# A nanobody against a VRR-NUC domain-containing protein

The nanobody covers a largely nonpolar surface of its target, a VRR-NUC domain-containing protein. Strand residues form the floor of the site, bordered by loops and the end of a helix. All structures and binding outcomes here are computed, and none has been checked by experiment.

Target sequence: MDYGVTSIKVIYKKSLKTLKNKSKKSFRNDLRRGYPSFKSLMERENMREKAIEKKLVQAVKAAGGIAPKFTSPGFDGMPDRIILLPGGHMGFAEVKAPGEKPRPLQLARHRILRGLGFRVYVLDDERQIGGILDEIRTT

Starting nanobody: QLQLVESGGGLVQAGGSMRLSCAASGTFSIVYMGWHRQAPGKQRELVAKIVGGRPTYDDSVKGRFTISRDNTKNTVYLQMNSLKVEDTAVYYCAAIVLTDSASLYWGQGTQVTVSS

In silico complex, binder last:
């Protein structure tokens, strides 16, 4: 079974539509109950995610490595960061706010990367960072 | 923009040897170079990689294939010995370039066919 570029693009588009619809529903429910606006909630989750990502970068640096942002033009949904450690050890990290799970497109990308022989981690809690680095050192 | 050009593929008899080359264009800082392959009807898989000068091999090629890198030419090589029919695939070069961020690039692939 080939999870090529066409299949990934289709999964990505469907995931974006589902996320947008779910977010719109949640926003209307929040207004009815006096909850914070959808924009305010998304900004809060963004800040939590960025805090975890910063801790990852700092921990990788402390381990003698680097964790640059990972980009793949024309191939959305790839993991946020690549982790490079001394000795030629590497892995990918998808950073999420606490309790948040990867979107379906991101999961499809993770499967492809793992099939290609890469280690891919979902990081939603800074307490995971030490274990992730330990595992990457075994590669 | 980085371009990767694979060469050295072709037809070879089982038990034979072949050397693939992958030249990277430009003056980029390359932190990963590797070879991946895709056999007909199968998913692309890692064959060998070199990160920080350290080679790593898939178990199926360990002891038969050797990856090496010439940093002066930004070229990675895959020496393939004791070739088997199962090694038949399109071989792709991959590189990760480090600037302010890291980006993964692929070559267009080179066919390796091992006949009995």
């Amino acid at each position: 079974m080939d999870y090529g570029v066409t299949s990934i693009k289709v999964i990505y588009k469907k995931s974006l539509k589902t996320l947008k619809n779910k977010s719109k529903k949640s926003f209307r429910n929040d207004l009815r109950r006096g909850y914070p606006s959808f924009k305010s909630l998304m900004e809060r989750e963004n800040m939590r995610e960025k805090a975890i990502e910063k801790k990852l970068v700092q921990a990788v640096k402390a381990a003698g490595g680097i964790a640059p942002k990972f980009t793949s033009p024309g191939f959305d949904g790839m993991p946020d960061r690549i982790i490079l450690l001394p000795g030629g050890h590497m892995g990918f990290a998808e950073v999420k706010a606490p309790g948040e799970k990867p979107r379906p497109l991101q999961l499809a990308r993770h499967r492809i990367l793992r099939g290609l022989g890469f280690r891919v981690y979902v990081l939603d809690d800074e307490r995971q960072i030490g274990g992730i680095l330990d595992e990457i050192r075994t590669t | 923009q980085l371009q990767l050009v694979e060469s050295g593929g072709g037809l070879v008899q089982a038990g034979g040897s072949m050397r693939l080359s992958c030249a990277a264009s430009g003056t980029f800082s390359i932190v990963y170079m590797g070879w991946h392959r895709q056999a007909p009807g199968k998913q692309r898989e890692l064959v060998a990689k070199i990160v920080g000068g350290r080679p790593t091999y898939d178990d199926s090629v360990k002891g038969r294939f050797t990856i090496s890198r010439d940093n002066t030419k930004n070229t990675v090589y895959l020496q393939m010995n004791s070739l088997k029919v199962e090694d038949t695939a399109v071989y792709y070069c991959a590189a990760i370039v480090l600037t302010d961020s890291a980006s993964l690039y692929w070559g267009q692939g080179t066919q390796v066919t091992v006949s009995s």

Numbering runs sequentially along each chain and follows no antibody scheme. The nanobody's CDR3 loop lies along target residues I66 to T71, CDR1 meets target L84, M90 and F118, and CDR2 reaches target G87 to H89. Each mutant is made from, and compared with, the current lead, meaning the best design so far.

## CDR3 and CDR2 along the target's loops

For the A102H mutant, the predicted strength of binding shrinks. In CDR3, A102 rests against target P68 while its backbone hydrogen-bonds to target K69 and T71. With histidine the nanobody cannot be placed reliably, perhaps because a ring does not fit where the two backbones meet.

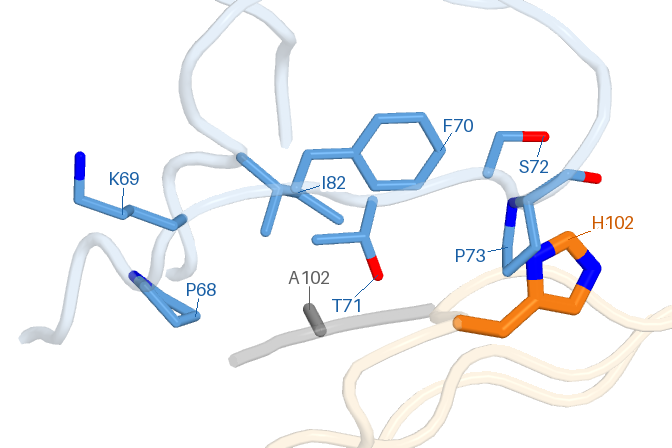
A102H overlaid on the earlier pose near target P68, K69 and T71, with the old side chain gray, the new one orange and target residues blue. Only one of the repeated predictions is pictured each time, with dashes for its possible hydrogen bonds; a bond that most other predictions lack is treated as absent in the text.

With R54V, the nanobody's modelled hold on the target is looser. In CDR2, R54 hydrogen-bonds to target H89 and the backbone of G87. Valine's short side chain can make neither bond, which may explain why no dependable pose emerges.

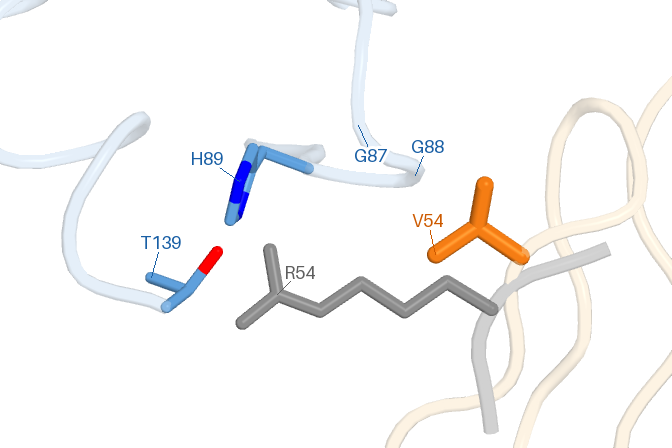
R54V beside target G87, G88, H89 and T139.

Next comes I96Y, predicted to be a looser binder than the current lead. I96 of CDR3 touches target I82 on the nonpolar floor. The mutant's placement is uncertain, and tyrosine may be too long or too polar for this spot.

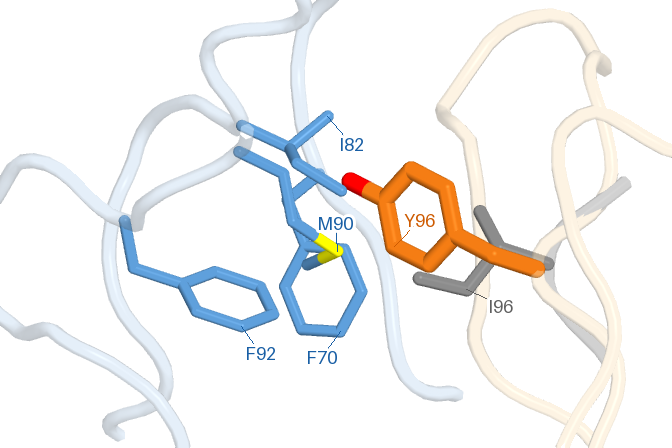
I96Y overlaid on the earlier pose near target F70, I82, M90 and F92.

For S103T, computed binding strength grows, and the mutant becomes the current lead. Threonine keeps serine's hydrogen bond to target T71 and also meets target P73, plausibly through its extra methyl group. Elsewhere, nanobody L46 gains contact with target G117, and nanobody V51 with target M90.

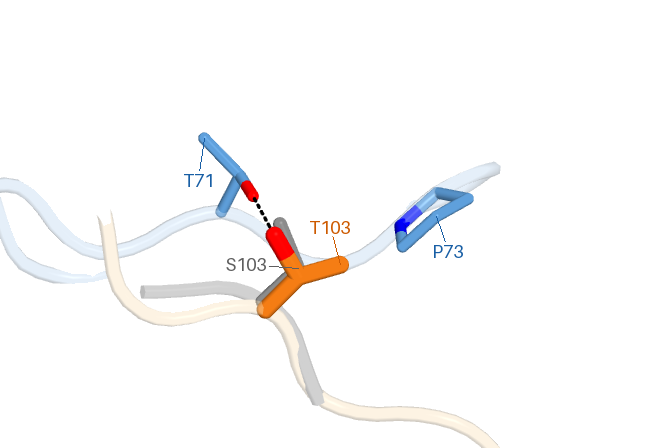
S103T beside target T71 and P73.

Pairing P55I with T103S leaves the predicted hold about the same, and neither swap is kept. Nanobody position 55 makes no lasting target contact with either side chain. Serine retains the bond to target T71 but gives up P73, and nanobody A102 loses contact with target P68. The contacts do not explain why these losses cost so little.

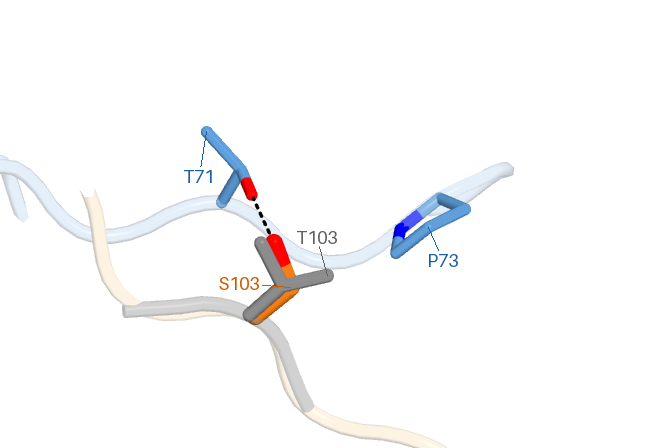
T103S beside target T71 and P73.

## The CDR1 rim and the contact patches

The S29K mutant is expected to bind about as tightly as the current lead, which stays in place. Neither serine nor lysine at this CDR1 position steadily touches the target.

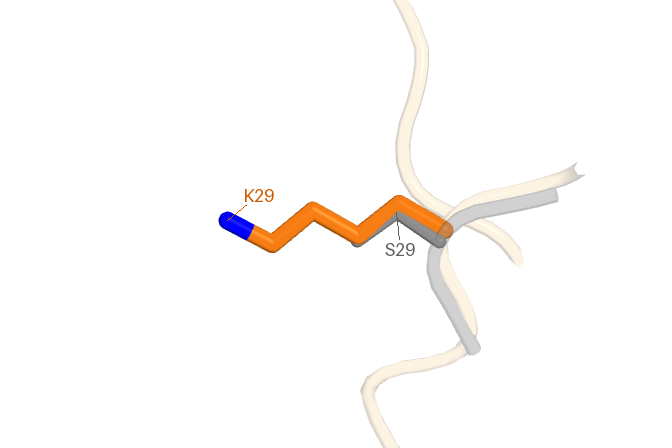
S29K, with no target residue close enough to be drawn.

For R54K with A102L, predicted binding strength shrinks sharply. In the current lead, R54 bonds to the backbone of target G87, and A102 pairs with the backbone of target K69 and T71. The mutant has no trustworthy pose. Lysine may lack arginine's reach and leucine may crowd the paired backbones, but their effects cannot be separated.

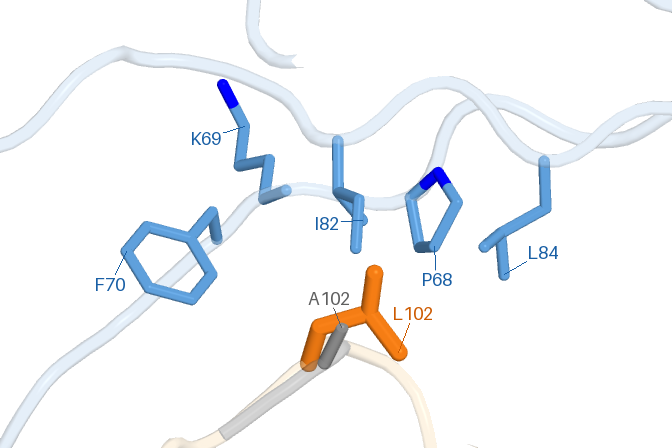
A102L overlaid on the earlier pose near target P68, F70, I82 and L84.

With A102Q and T103Q, the modelled hold is far looser. The swaps replace compact side chains lying against target P68 and P73 with long polar ones, and the binding mode becomes unclear. Either could disturb CDR3's close fit to this loop.

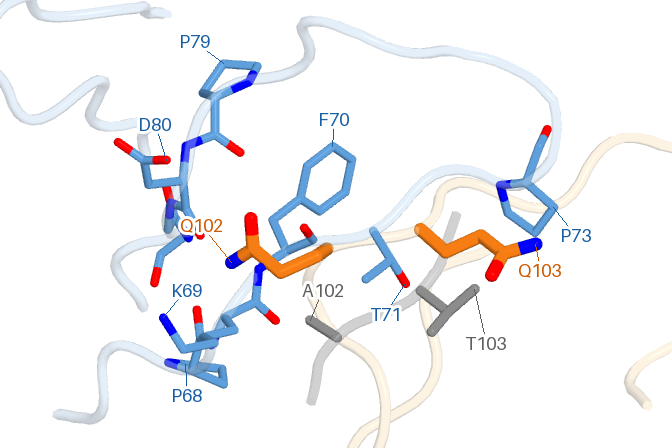
A102Q and T103Q overlaid on the earlier pose near target P68, T71, P73 and I82.

R54S yields a looser predicted binder than the current lead, with no well-defined pose. Serine can form hydrogen bonds but is probably too short to replace arginine's bond to the backbone of target G87. Polarity alone seems insufficient here.

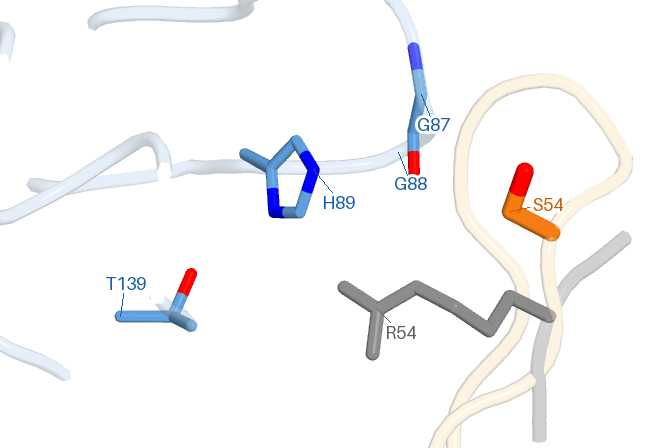
R54S beside target G87, G88, H89 and T139.

For Y32D, computed binding strength falls steeply. Y32 of CDR1 lies against target M90 and F118, both good partners for an aromatic ring. Aspartate offers this greasy patch a charge instead, a likely reason the complex cannot be modelled with confidence.

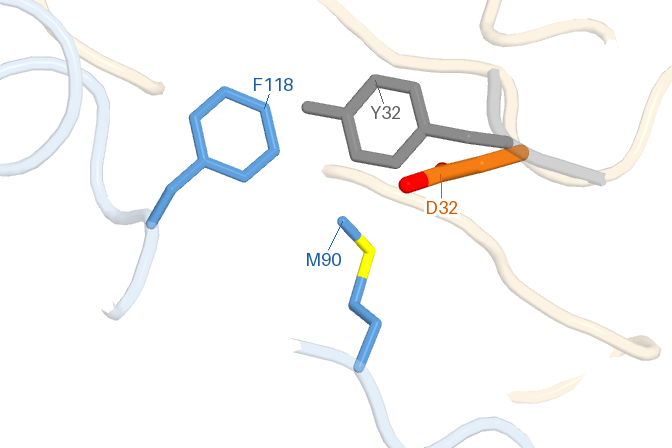
Y32D overlaid on the earlier pose near target M90 and F118.

After A102W, the predicted hold is far looser and the placement unreliable. Alanine fits beside target P68 while pairing with the target backbone. Every larger residue tried here accompanies a loss, which suggests there is little spare room.

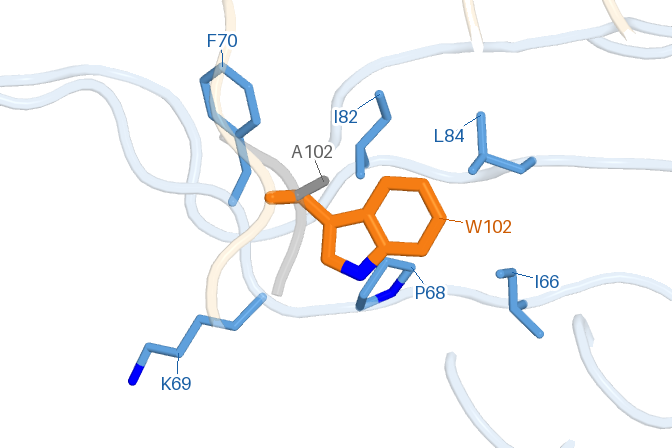
A102W near target I66, P68, F70, I82 and L84.

## Around target F70 and F118

The mutant combining G53E and L104M is predicted to bind more tightly than the current lead and replaces it. Nanobody position 53 has no steady target contact before or after. M104 preserves leucine's contact with target F70 and its backbone bond to T71, and also reaches target F118. Flexible methionine suits aromatic neighbours and is a plausible cause, although neither swap is tested alone.

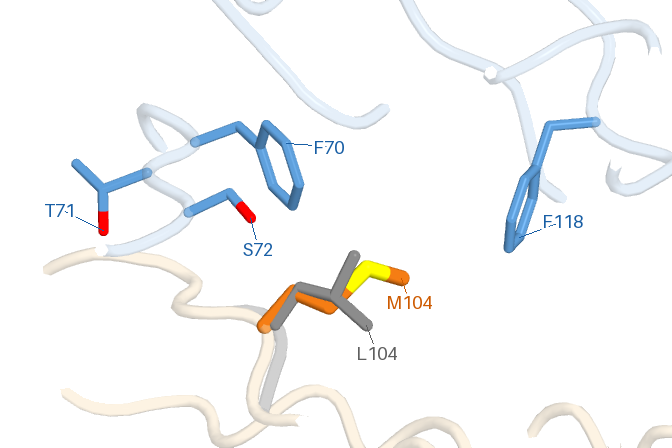
L104M beside target F70, T71 and F118.

For Y32E, T103R and M104D together, expected binding strength drops greatly. All introduce charge where the current lead makes nonpolar contacts: Y32 with target M90 and F118, T103 with target P73, and M104 with target F70 and F118. No convincing pose results, probably because burying unpaired charges is costly, though no single swap can be blamed.

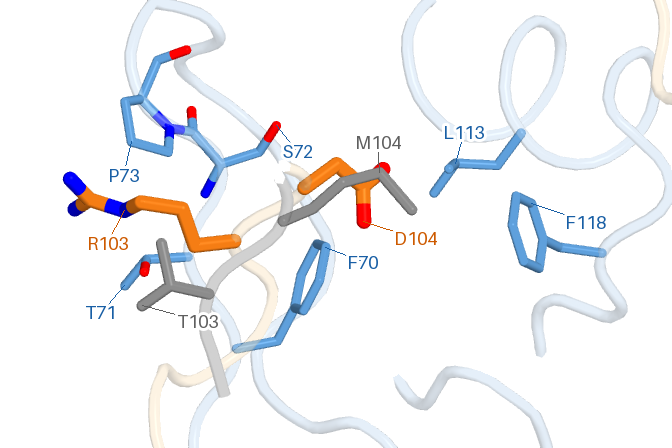
M104D and T103R overlaid on the earlier pose near target F70, T71, P73 and F118.

## The flanks of the site

With L98D and T103Q, the computed hold is much looser and the pose is in doubt. Nanobody L98 normally covers target I66 and P68, a poor setting for aspartate. Glutamine may also fail to reproduce threonine's fit against target T71 and P73.

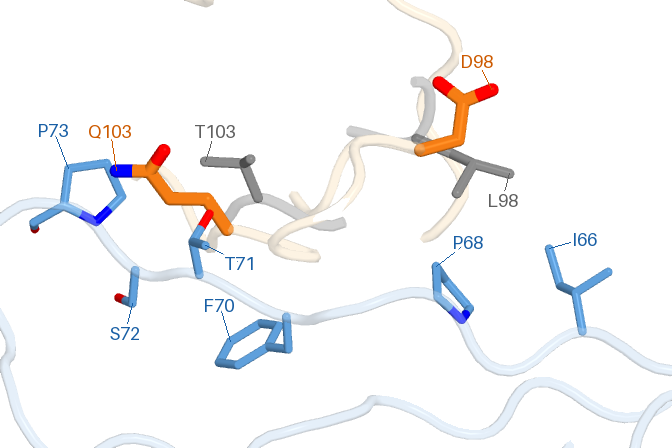
L98D and T103Q overlaid on the earlier pose near target I66, P68, T71 and P73.

Y32G, R54K and L98G together give a far looser predicted binder than the current lead, with no settled placement. The glycines remove the side chains covering target M90, F118, I66 and P68. Lysine replaces an arginine that now lies against target G88 and H89 and bonds to the backbones of G88 and T139. Any of these changes could contribute.

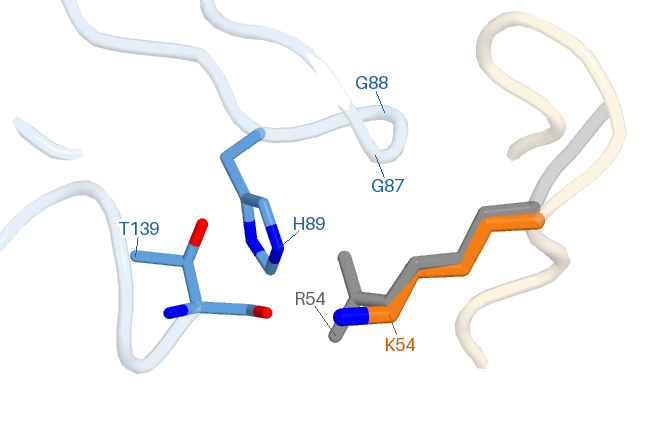
R54K overlaid on the earlier pose near target G88, H89 and T139.

For S29K, P55I and S101T combined, predicted binding strength grows greatly, and all three enter the current lead. Nanobody positions 29 and 55 still make no steady target contact, T101 touches target K69 as serine does, and nanobody R54 loses its bond to the backbone of target G88. These contacts do not explain the gain. S29K and P55I each appear in an earlier neutral mutant, but that does not isolate S101T as the cause.

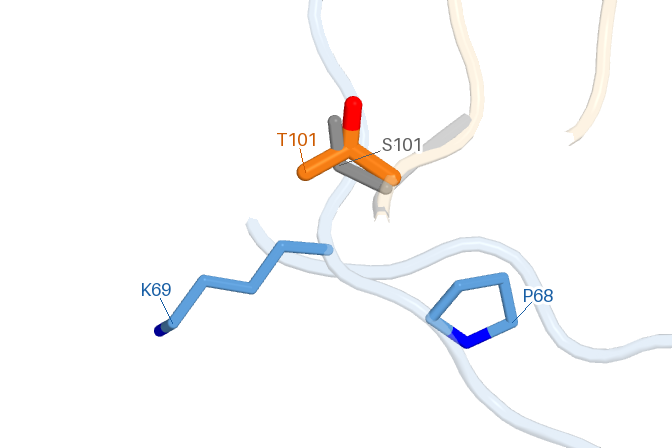
S101T beside target P68 and K69.

## The patch at target M90

With Y32H, the modelled hold is far looser, and the nanobody finds no reliable position. Histidine retains a ring, but one smaller and more polar than tyrosine's, and it presumably covers target M90 and F118 poorly.

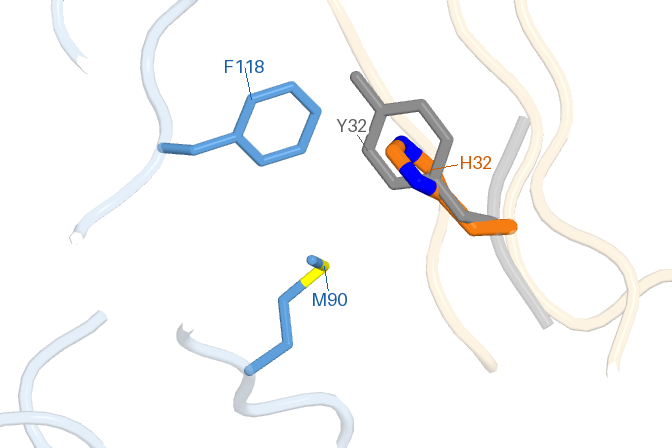
Y32H overlaid on the earlier pose near target M90 and F118.

The Y32V and V51S mutant is predicted to bind far more loosely than the current lead. V32 only grazes target M90 and misses F118. S51 stays against target G88 and bonds to its backbone, but gives up M90. Nanobody K49 and R54 gain contacts with target F118 and T139 respectively, apparently too little to offset the lost nonpolar cover.

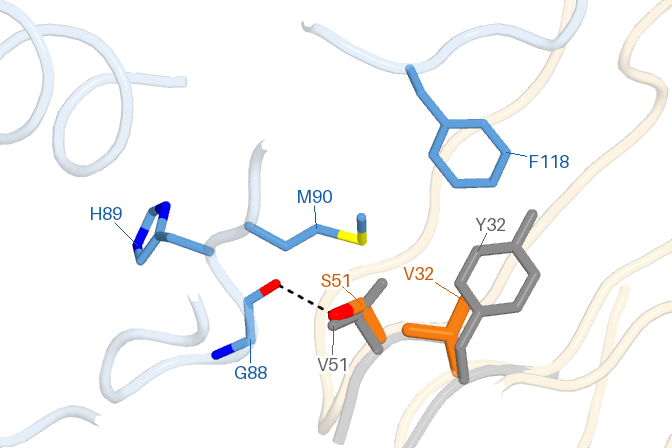
V51S and Y32V near target G88, H89, M90 and F118.

## The interface as a whole

The best design carries S29K, G53E, P55I, S101T, S103T and L104M. Its interface is modelled with confidence, and it is predicted to bind far better than the starting nanobody.

Final sequence: QLQLVESGGGLVQAGGSMRLSCAASGTFKIVYMGWHRQAPGKQRELVAKIVGERITYDDSVKGRFTISRDNTKNTVYLQMNSLKVEDTAVYYCAAIVLTDTATMYWGQGTQVTVSS

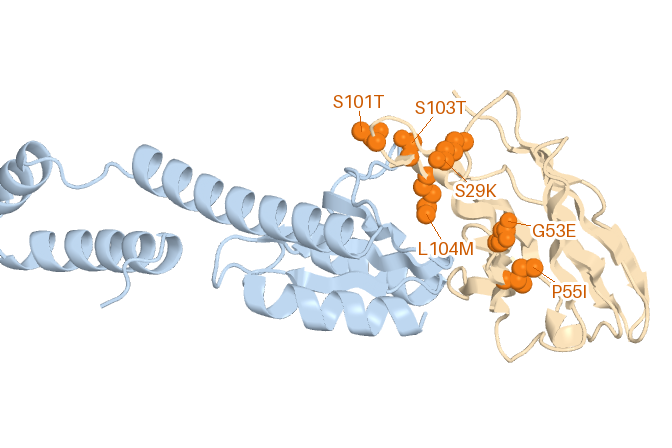
The final complex, with the target pale blue, the nanobody pale orange and side chains that differ from the start as orange spheres.

The predictions favor a CDR3 that pairs its backbone with target K69 and T71, with small alanine at nanobody position 102 and threonine at 103 to bond with target T71 and touch P73. They also favor broad nonpolar cover: nanobody Y32 over target M90 and F118, and nanobody I96 against target I82. Evidence from combined swaps supports nonpolar side chains at nanobody positions 51, 98 and 104, with methionine at 104 spanning target F70 and F118.

At the edge, arginine is preferred at nanobody position 54, where it can reach the target backbone. Framework residues H36, R44 and W106 meet target L116 but remain untested. Nanobody K29, E53, I55 and T101 accompany predicted gains without a clear structural reason. The predictions disfavor added bulk at nanobody positions 96 and 102, shorter side chains at 32 and 54, and charges placed against the target's nonpolar surface.